# Designing a minibinder against C11orf68

The target was human UPF0696 protein C11orf68.

Target sequence: EDGFTAEHLAAEAMAADMDPWLVFDARTTPATELDAWLAKYPPSQVTRYGDPGSPNSEPVGWIAVYGQGYSPNSGDVQGLQAAWEALQTSGRPITPGTLRQLAITHHVLSGKWLMHLAPGFKLDHAWAGIARAVVEGQLQVAKVSPRAKEGGRQVICVYTDDFTDRLGVLEADSAIRAAGIKCLLTYKPDVYTYLGIYRANRWHLCPTLYESRFQLGGSARGSRVLDRANNVELT

Starting binder sequence: SETIEVTVTEETSPEEVAEEIVKALEEGAEKVRLTAYGREAIERALEAIIIVAKRLGYRITVTIEKEDGKTIITISLEKE

Predicted starting complex, target first:
């Protein structure tokens, strides 16, 4: 029952990253083909391991949409991980500023807005809206997890280039809201993901930098965003 | 209202703007309004706001709007 320890979760994440992805790549595929692709591969029906009756016959780690402007650049992840290992054995204090500086030094600056939704119409509708926003150029890249055999919520990740660029992160939040998304969003820099730092960690770090809550009629963005590191609420 | 106006540019020091904001609030200003045009100026304005928030030690509310192609950033205090 506690079979989903940190070790098990890390192994499953690694396996998903290494299994095939279903990708709509706007750089090589006409935008007019998007609706058919979305209809063929709704995330609530694409199964992690290719179950009978699903649209996929092989394992699928992630379903992704790449925008016209997507340029993959993970930065110096190996250097980041090596520096992190050295810091852990150095006795030096580890703070949010430490992680920020590591990310800057090694150019691992990407991050993502996250939303968790149960399988079904709401998930598929949200994904379709995000996918269209990516193809139309309001967002750059997004992915969604396939349906797991044990059930549970699936995750949509909407990426941004630079978590230190507060305006860019806020613009992505606005684009997500414009696509009709009303659920809670949380923002996590990729540096925390690459280093395996989750909510429960021994340094009491908070990997979530921002929370976004939908706000009807209040702001032009359609949301309230809390900067959790600096205790600033944007409206 | 009694609002202090500050213009932020690409050459503005966020540290100096933050000190100006803190001084204005200590002297009784109810709102501080920053005007910025362009991505670099806006980033500097937001950096100044972070400095102010850390210096004051409590949550502040920031409203961001566009007016005549410029970004208007309003800081309001919210006391605990």
């Amino acid at each position: 029952e506690d079979g989903f320890t940190a070790e098990h979760l890390a192994a499953e994440a690694m396996a998903a990253d290494m299994d095939p992805w279903l990708v709509f790549d706007a750089r090589t595929t006409p935008a007019t083909e998007l609706d058919a692709w979305l209809a063929k591969y709704p995330p609530s029906q694409v199964t992690r391991y290719g179950d009978p009756g699903s649209p996929n016959s092989e394992p699928v780690g992630w379903i992704a949409v790449y925008g016209q402007g997507y340029s993959p650049n993970s930065g110096d992840v190996q250097g980041l991980q090596a520096a992190w290992e050295a810091l852990q054995t150095s006795g030096r204090p580890i703070t949010p500023g430490t992680l920020r500086q590591l990310a800057i030094t090694h150019h691992v600056l990407s991050g993502k807005w996250l939303m968790h939704l149960a399988p079904g119409f709401k998930l598929d509708h949200a994904w379709a809206g995000i996918a269209r926003a990516v193809v139309e150029g309001q967002l750059q890249v997004a992915k969604v997890s396939p349906r797991a055999k044990e059930g549970g919520r699936q995750v949509i990740c909407v990426y941004t280039d630079d978590f230190t660029d507060r305006l860019g992160v806020l613009e992505a939040d606005s684009a997500i809201r414009a696509a009709g998304i009303k659920c809670l969003l949380t923002y996590k820099p990729d540096v925390y993901t690459y280093l395996g730092i989750y909510r429960a960690n021994r340094w009491h770090l908070c990997p979530t930098l921002y929370e976004s809550r939908f706000q009807l009629g209040g702001s032009a963005r359609g949301s309230r965003v809390l900067d959790r590191a600096n205790n600033v609420e944007l409206t | 209202s009694e609002t202090i106006e500050v213009t932020v540019t690409e050459e503005t020091s966020p540290e100096e703007v933050a000190e100006e904001i803190v001084k204005a609030l200590e002297e009784g200003a109810e709102k501080v309004r920053l005007t910025a045009y362009g991505r670099e100026a806006i980033e500097r304005a937001l950096e100044a706001i972070i400095i102010v928030a850390k210096r004051l030690g409590y949550r502040i509310t920031v409203t961001i709007e566009k007016e005549d192609g410029k970004t208007i950033i309003t800081i309001s205090l919210e006391k605990e």

However plausible, the structures and binding effects described here were computed, not measured.

## 1. R59Q and V62T

The R59Q and V62T variant showed no change in predicted affinity. Neither it nor the starting binder settled convincingly on the target, so there were no contacts to interpret for the loop glutamine or the strand 3 threonine. The starting binder remained the parent, the design on which further changes were made.

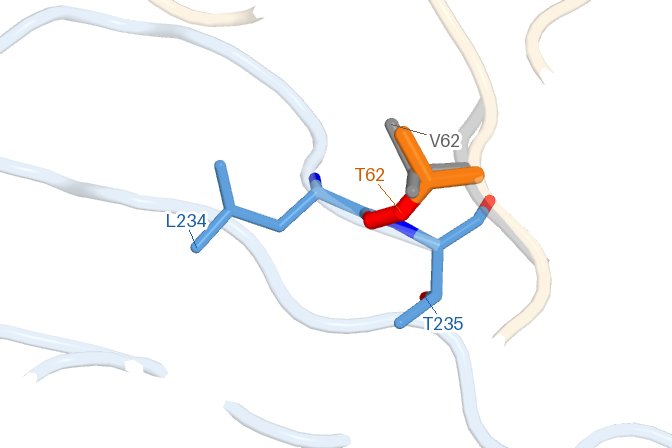
V62T near target L234 and T235, with the old binder laid onto the new pose, the old side chain gray, the new one orange and target residues blue. In every panel, a dashed line is a polar contact in that particular model; the discussion ignores those that don't recur across predictions.

## 2. K66R and T71Y

Once K66R and T71Y were made, the binder was predicted to grip far more tightly than the parent. It now had a defined pose, with Y71 on strand 4 lying against target L167, while R66 on strand 3 found no steady partner. An aromatic ring may cover leucine better than a small threonine can, although the changes were not tested separately. This design became the parent.

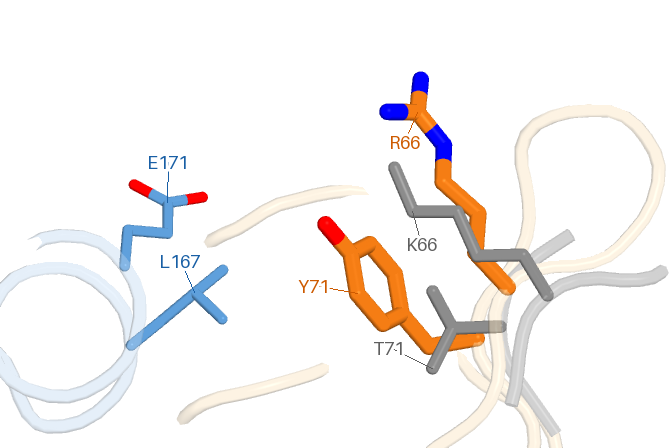
T71Y and K66R, with target L167 and E171.

## 3. V62M

Introduced into the parent, V62M loosened predicted binding. Valine on strand 3 had touched target L234 and formed backbone hydrogen bonds with target E233 and T235. Methionine kept these and reached target V232, but binder E43 and L46 lost contacts with target R166, and binder I64 lost its backbone bond to target T235. The longer side chain may have disturbed the neighboring fit, and it was dropped.

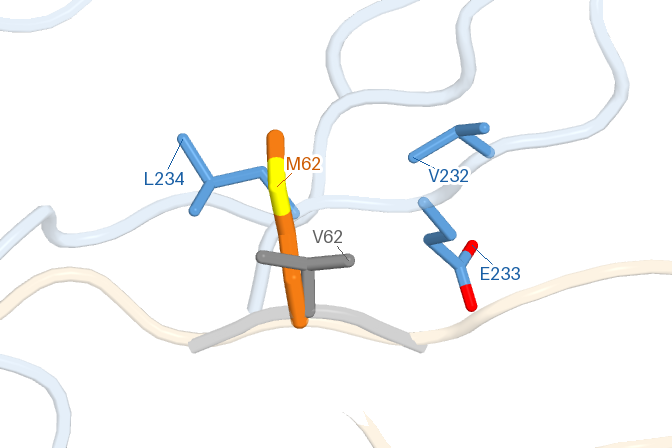
V62M, with target V232, E233 and L234.

## 4. I73Y

Predicted binding after I73Y was far weaker. The isoleucine on strand 4 had made no lasting target contact, yet with tyrosine the binder could no longer be placed reliably. The contacts did not explain this, and the parent stood.

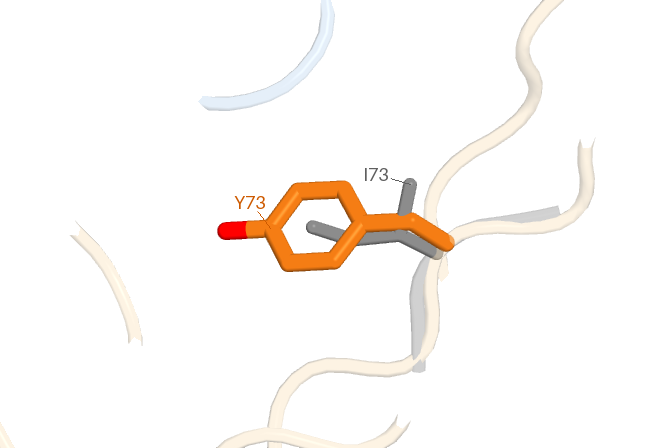
I73Y, with the old binder laid onto the new pose and no target residue close enough to draw.

## 5. L46W and Y71T

The L46W and Y71T variant had about the same computed affinity as the parent. On helix 2, leucine had touched target R166, whereas tryptophan also reached L234. Threonine gave up tyrosine's contact with target L167. Binder R39 traded salt bridges with target D165 and E171 for one with D162, and binder E43 gained one with target R100. Gains and losses may have cancelled, and neither change was kept.

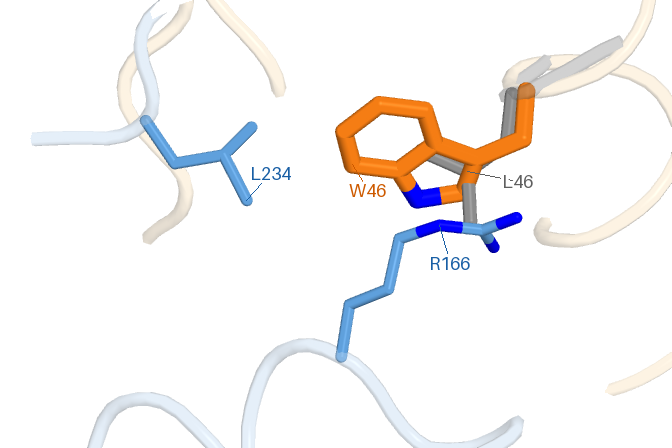
L46W near target R166 and L234, with the old binder laid onto the new pose.

## 6. Y71T and I73Y

With Y71T and I73Y, the binder was expected to hold the target more loosely than the parent did. The pose shifted, and binder R39 moved toward target I104, D162 and T164. Binder position 71 lost its packing against target L167, and Y73 found no steady partner, so the loss may have gone uncompensated. The parent was retained.

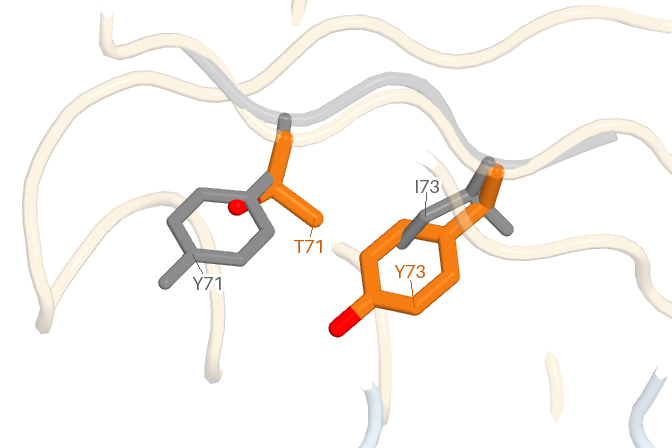
Y71T and I73Y, with the old binder laid onto the new pose and no target residue within drawing range.

## 7. R66K, Y71V and I73Y

Built into the parent, R66K, Y71V and I73Y greatly loosened modelled binding. The ring that had rested on target L167 was gone, and no reliable pose remained. I73Y alone had been similarly damaging, so the role of the other changes was unclear. All were discarded.

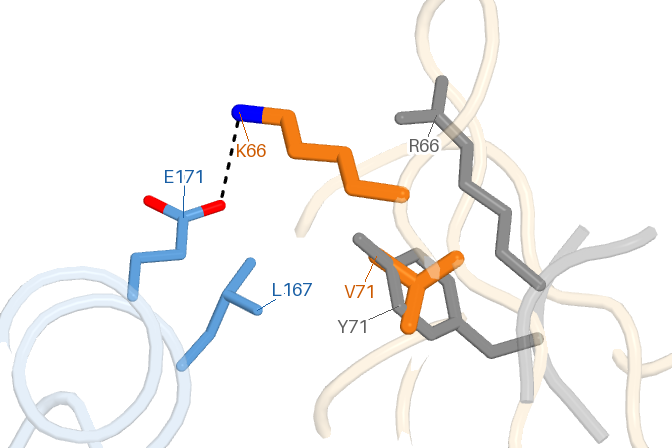
Y71V and R66K, with target L167 and E171.

## 8. L46W and I73Y

Binding after L46W and I73Y was predicted to be far stronger. In a shifted pose, W46 extended leucine's packing on target R166 to include L234, and Y73 hydrogen-bonded to target R166, where isoleucine had lacked a partner. As in design 5, binder R39 engaged target D162 and T164, and binder E43 paired with target R100.

I73Y had been harmful alone, and L46W had brought no net gain alongside Y71T. The changes therefore appeared to cooperate, perhaps because tryptophan seated the binder where the tyrosine hydroxyl could reach the arginine. This design became the parent.

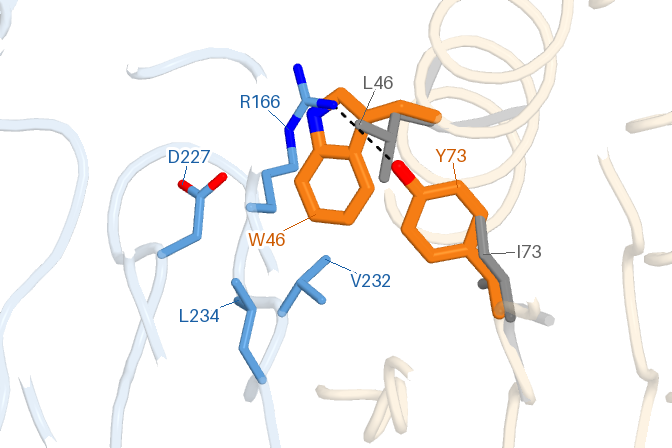
L46W and I73Y near target R166, D227, V232 and L234, with the old binder laid onto the new pose.

## 9. E26K, V52A and T61V

The E26K, V52A and T61V variant showed essentially no change in predicted affinity. Binder positions 26 and 52, both helical, made no steady target contact before or after. On strand 3, T61 had grazed target E233 and T235, and valine packed against E233, while binder E43 lost its packing on target T164. These small differences apparently mattered little, and the parent stayed.

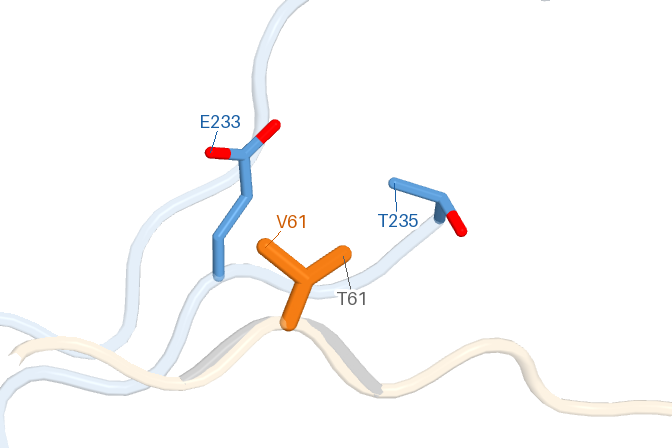
T61V, with target E233 and T235.

## 10. E2K, Y58H and T61V

Once E2K, Y58H and T61V were made, the modelled grip was about as tight as the parent's. Binder position 2 still had no partner, 58 still only brushed target N231, and 61 only brushed target E233 and T235. Binder I60 gained a backbone bond to target N231, possibly offset by binder Y71 leaving target L167. The changes were not carried forward.

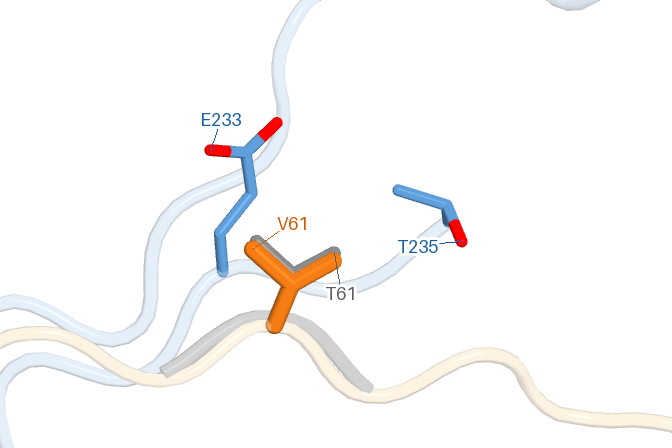
T61V beside target E233 and T235.

## 11. I50T and T61I

Added to the parent, I50T and T61I weakened predicted binding. Binder position 50 still lay against target N230, and 61 remained at the margin of the interface. Despite gains elsewhere, binder Y73 lost its hydrogen bond to target R166, and binder E78 its salt bridge with target R224. The smaller, polar threonine may have supported helix 2 less well, but either change could have been responsible. Both were dropped.

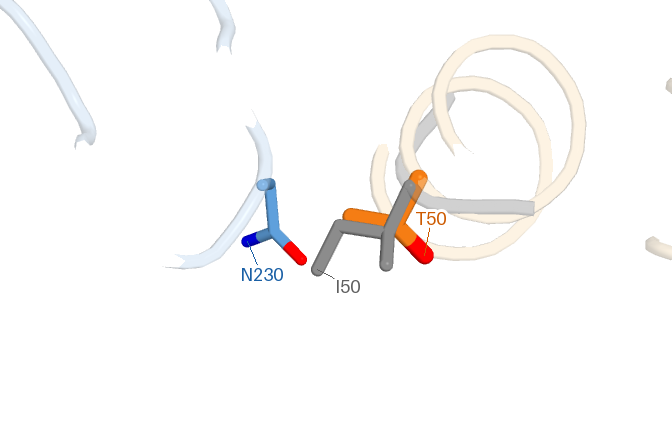
I50T, with target N230.

## 12. E26K, I50M, V52A, T61V and Y71T

Computed binding after E26K, I50M, V52A, T61V and Y71T was stronger. M50 touched target N230 as isoleucine had, K26 and A52 lacked steady contacts, and V61 stayed peripheral. T71 gave up tyrosine's hydrogen bonds to target D165 and the backbone of R166 and L167, along with its packing on L167. Binder I60 gained a backbone bond to target N231.

E26K, V52A and T61V had been neutral together in design 9, which pointed toward I50M, Y71T or a combined effect, though the contacts offered no clear explanation. This design became the parent.

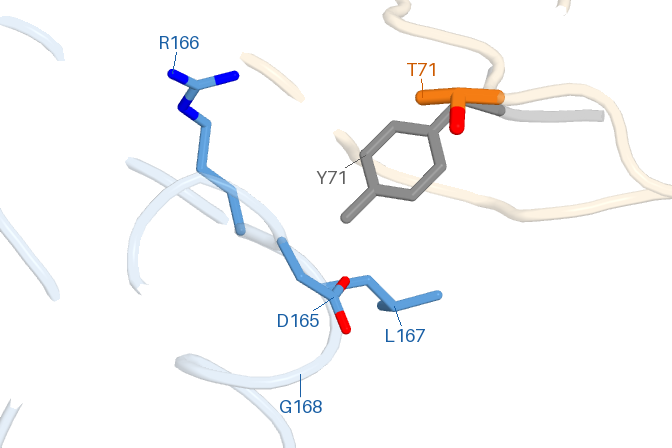
Y71T, with target D165, R166, L167 and G168.

## 13. K26E, M50I and R66K

The K26E, M50I and R66K variant showed a probable loss in predicted affinity. Binder position 26 stayed out of contact, and 50 still met target N230. In this parent, R66 both packed against target L167 and formed a salt bridge with target D165, whereas lysine kept only the packing. Arginine's longer reach may have mattered, although that change was not isolated. The parent was kept.

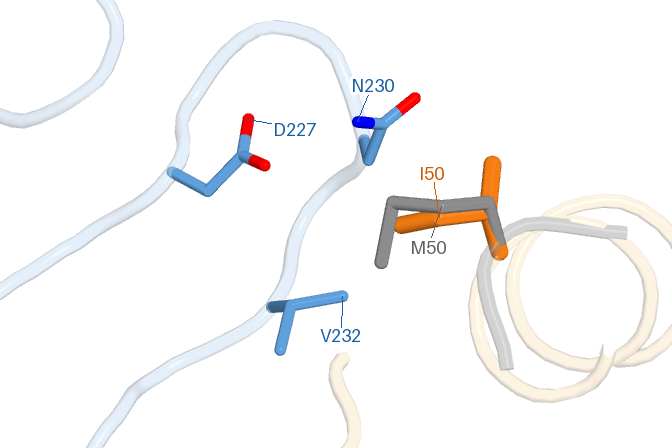
M50I, with target D227, N230 and V232.

## 14. I60H

With I60H, the binder was predicted to grip more loosely than the parent. This strand 3 position kept its backbone bonds to target N231 and E233 but lost its packing against target V232, which binder M50 now touched. The polar ring probably suited that valine less well than a branched hydrocarbon did, and isoleucine stayed.

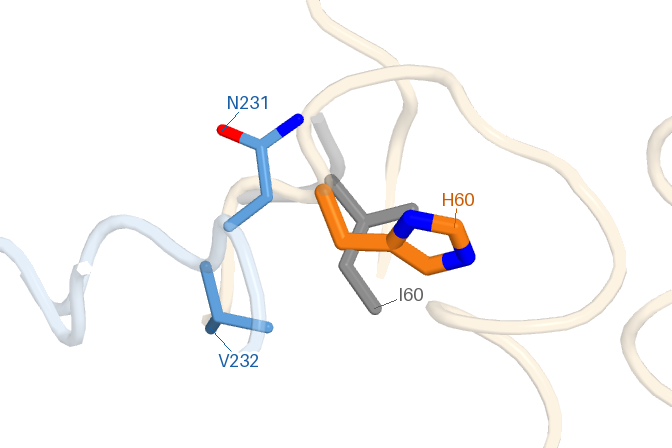
I60H, with target N231 and V232.

## 15. Y58Q, R59E and I60W

Engineered into the parent, Y58Q, R59E and I60W greatly loosened predicted binding. Q58 made a backbone hydrogen bond to target N231, which tyrosine had only grazed. E59 replaced arginine's likely repulsion from target R224 and R228 with a salt bridge to R224. However, it lost the packing on target L226 and the hydrogen bond to N231, and lay near the target's negative E233.

Like histidine before it, W60 kept the backbone bonds but lost contact with target V232, suggesting that rings fit poorly there. The blame could not be divided among the changes, and none was kept.

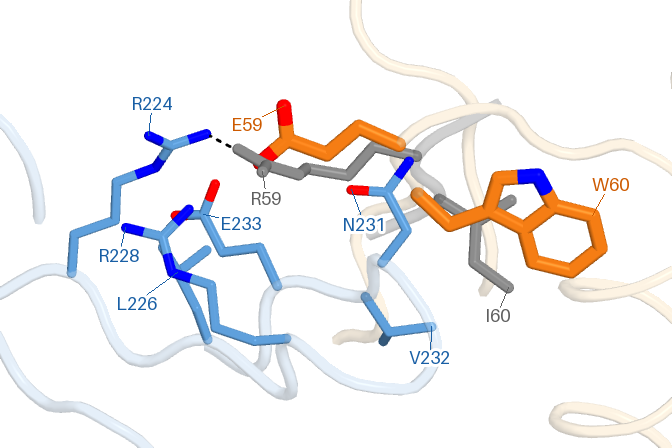
R59E and I60W, with target R224, L226, R228, N231, V232 and E233.

## What the target wants from a binder

The best design overall was design 12, predicted to bind far better than the start. It carried E26K, L46W, I50M, V52A, T61V, K66R and I73Y.

Final sequence: SETIEVTVTEETSPEEVAEEIVKALKEGAEKVRLTAYGREAIERAWEAIMIAAKRLGYRIVVTIEREDGKTIYTISLEKE

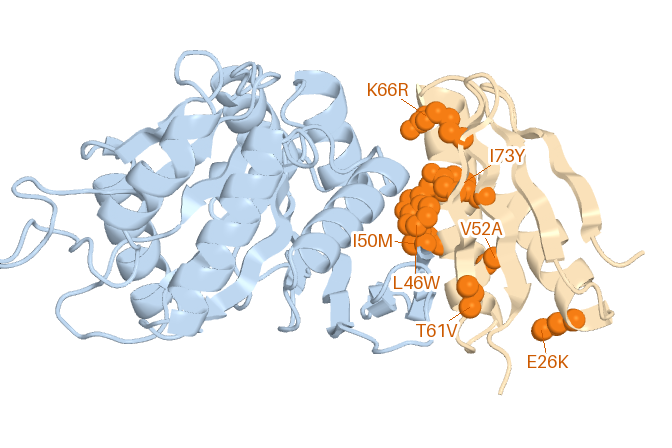
The final complex, with the target pale blue, the binder pale orange and side chains that differ from the start as orange spheres.

The predictions favored a binder strand that paired its backbone with target N231, E233 and T235 and carried branched hydrophobic side chains. Binder I60 and V62 covered target V232, while binder I64 met target R166, L167 and L170. Around target R166, they favored tryptophan at binder position 46 together with tyrosine at 73, combining broad packing with a hydrogen bond.

Complementary charges surrounded this core in the preferred model: binder R39 with target D162, binder E43 with target R100 and R166, binder R66 with target D165, and binder E78 with target R224. Of these, only position 66 was varied. Arginine there, methionine at 50 and arginine at 59 appeared preferable, but only from combined changes.

The predictions argued against methionine at binder position 62, rings at 60, and tyrosine at 73 without tryptophan at 46.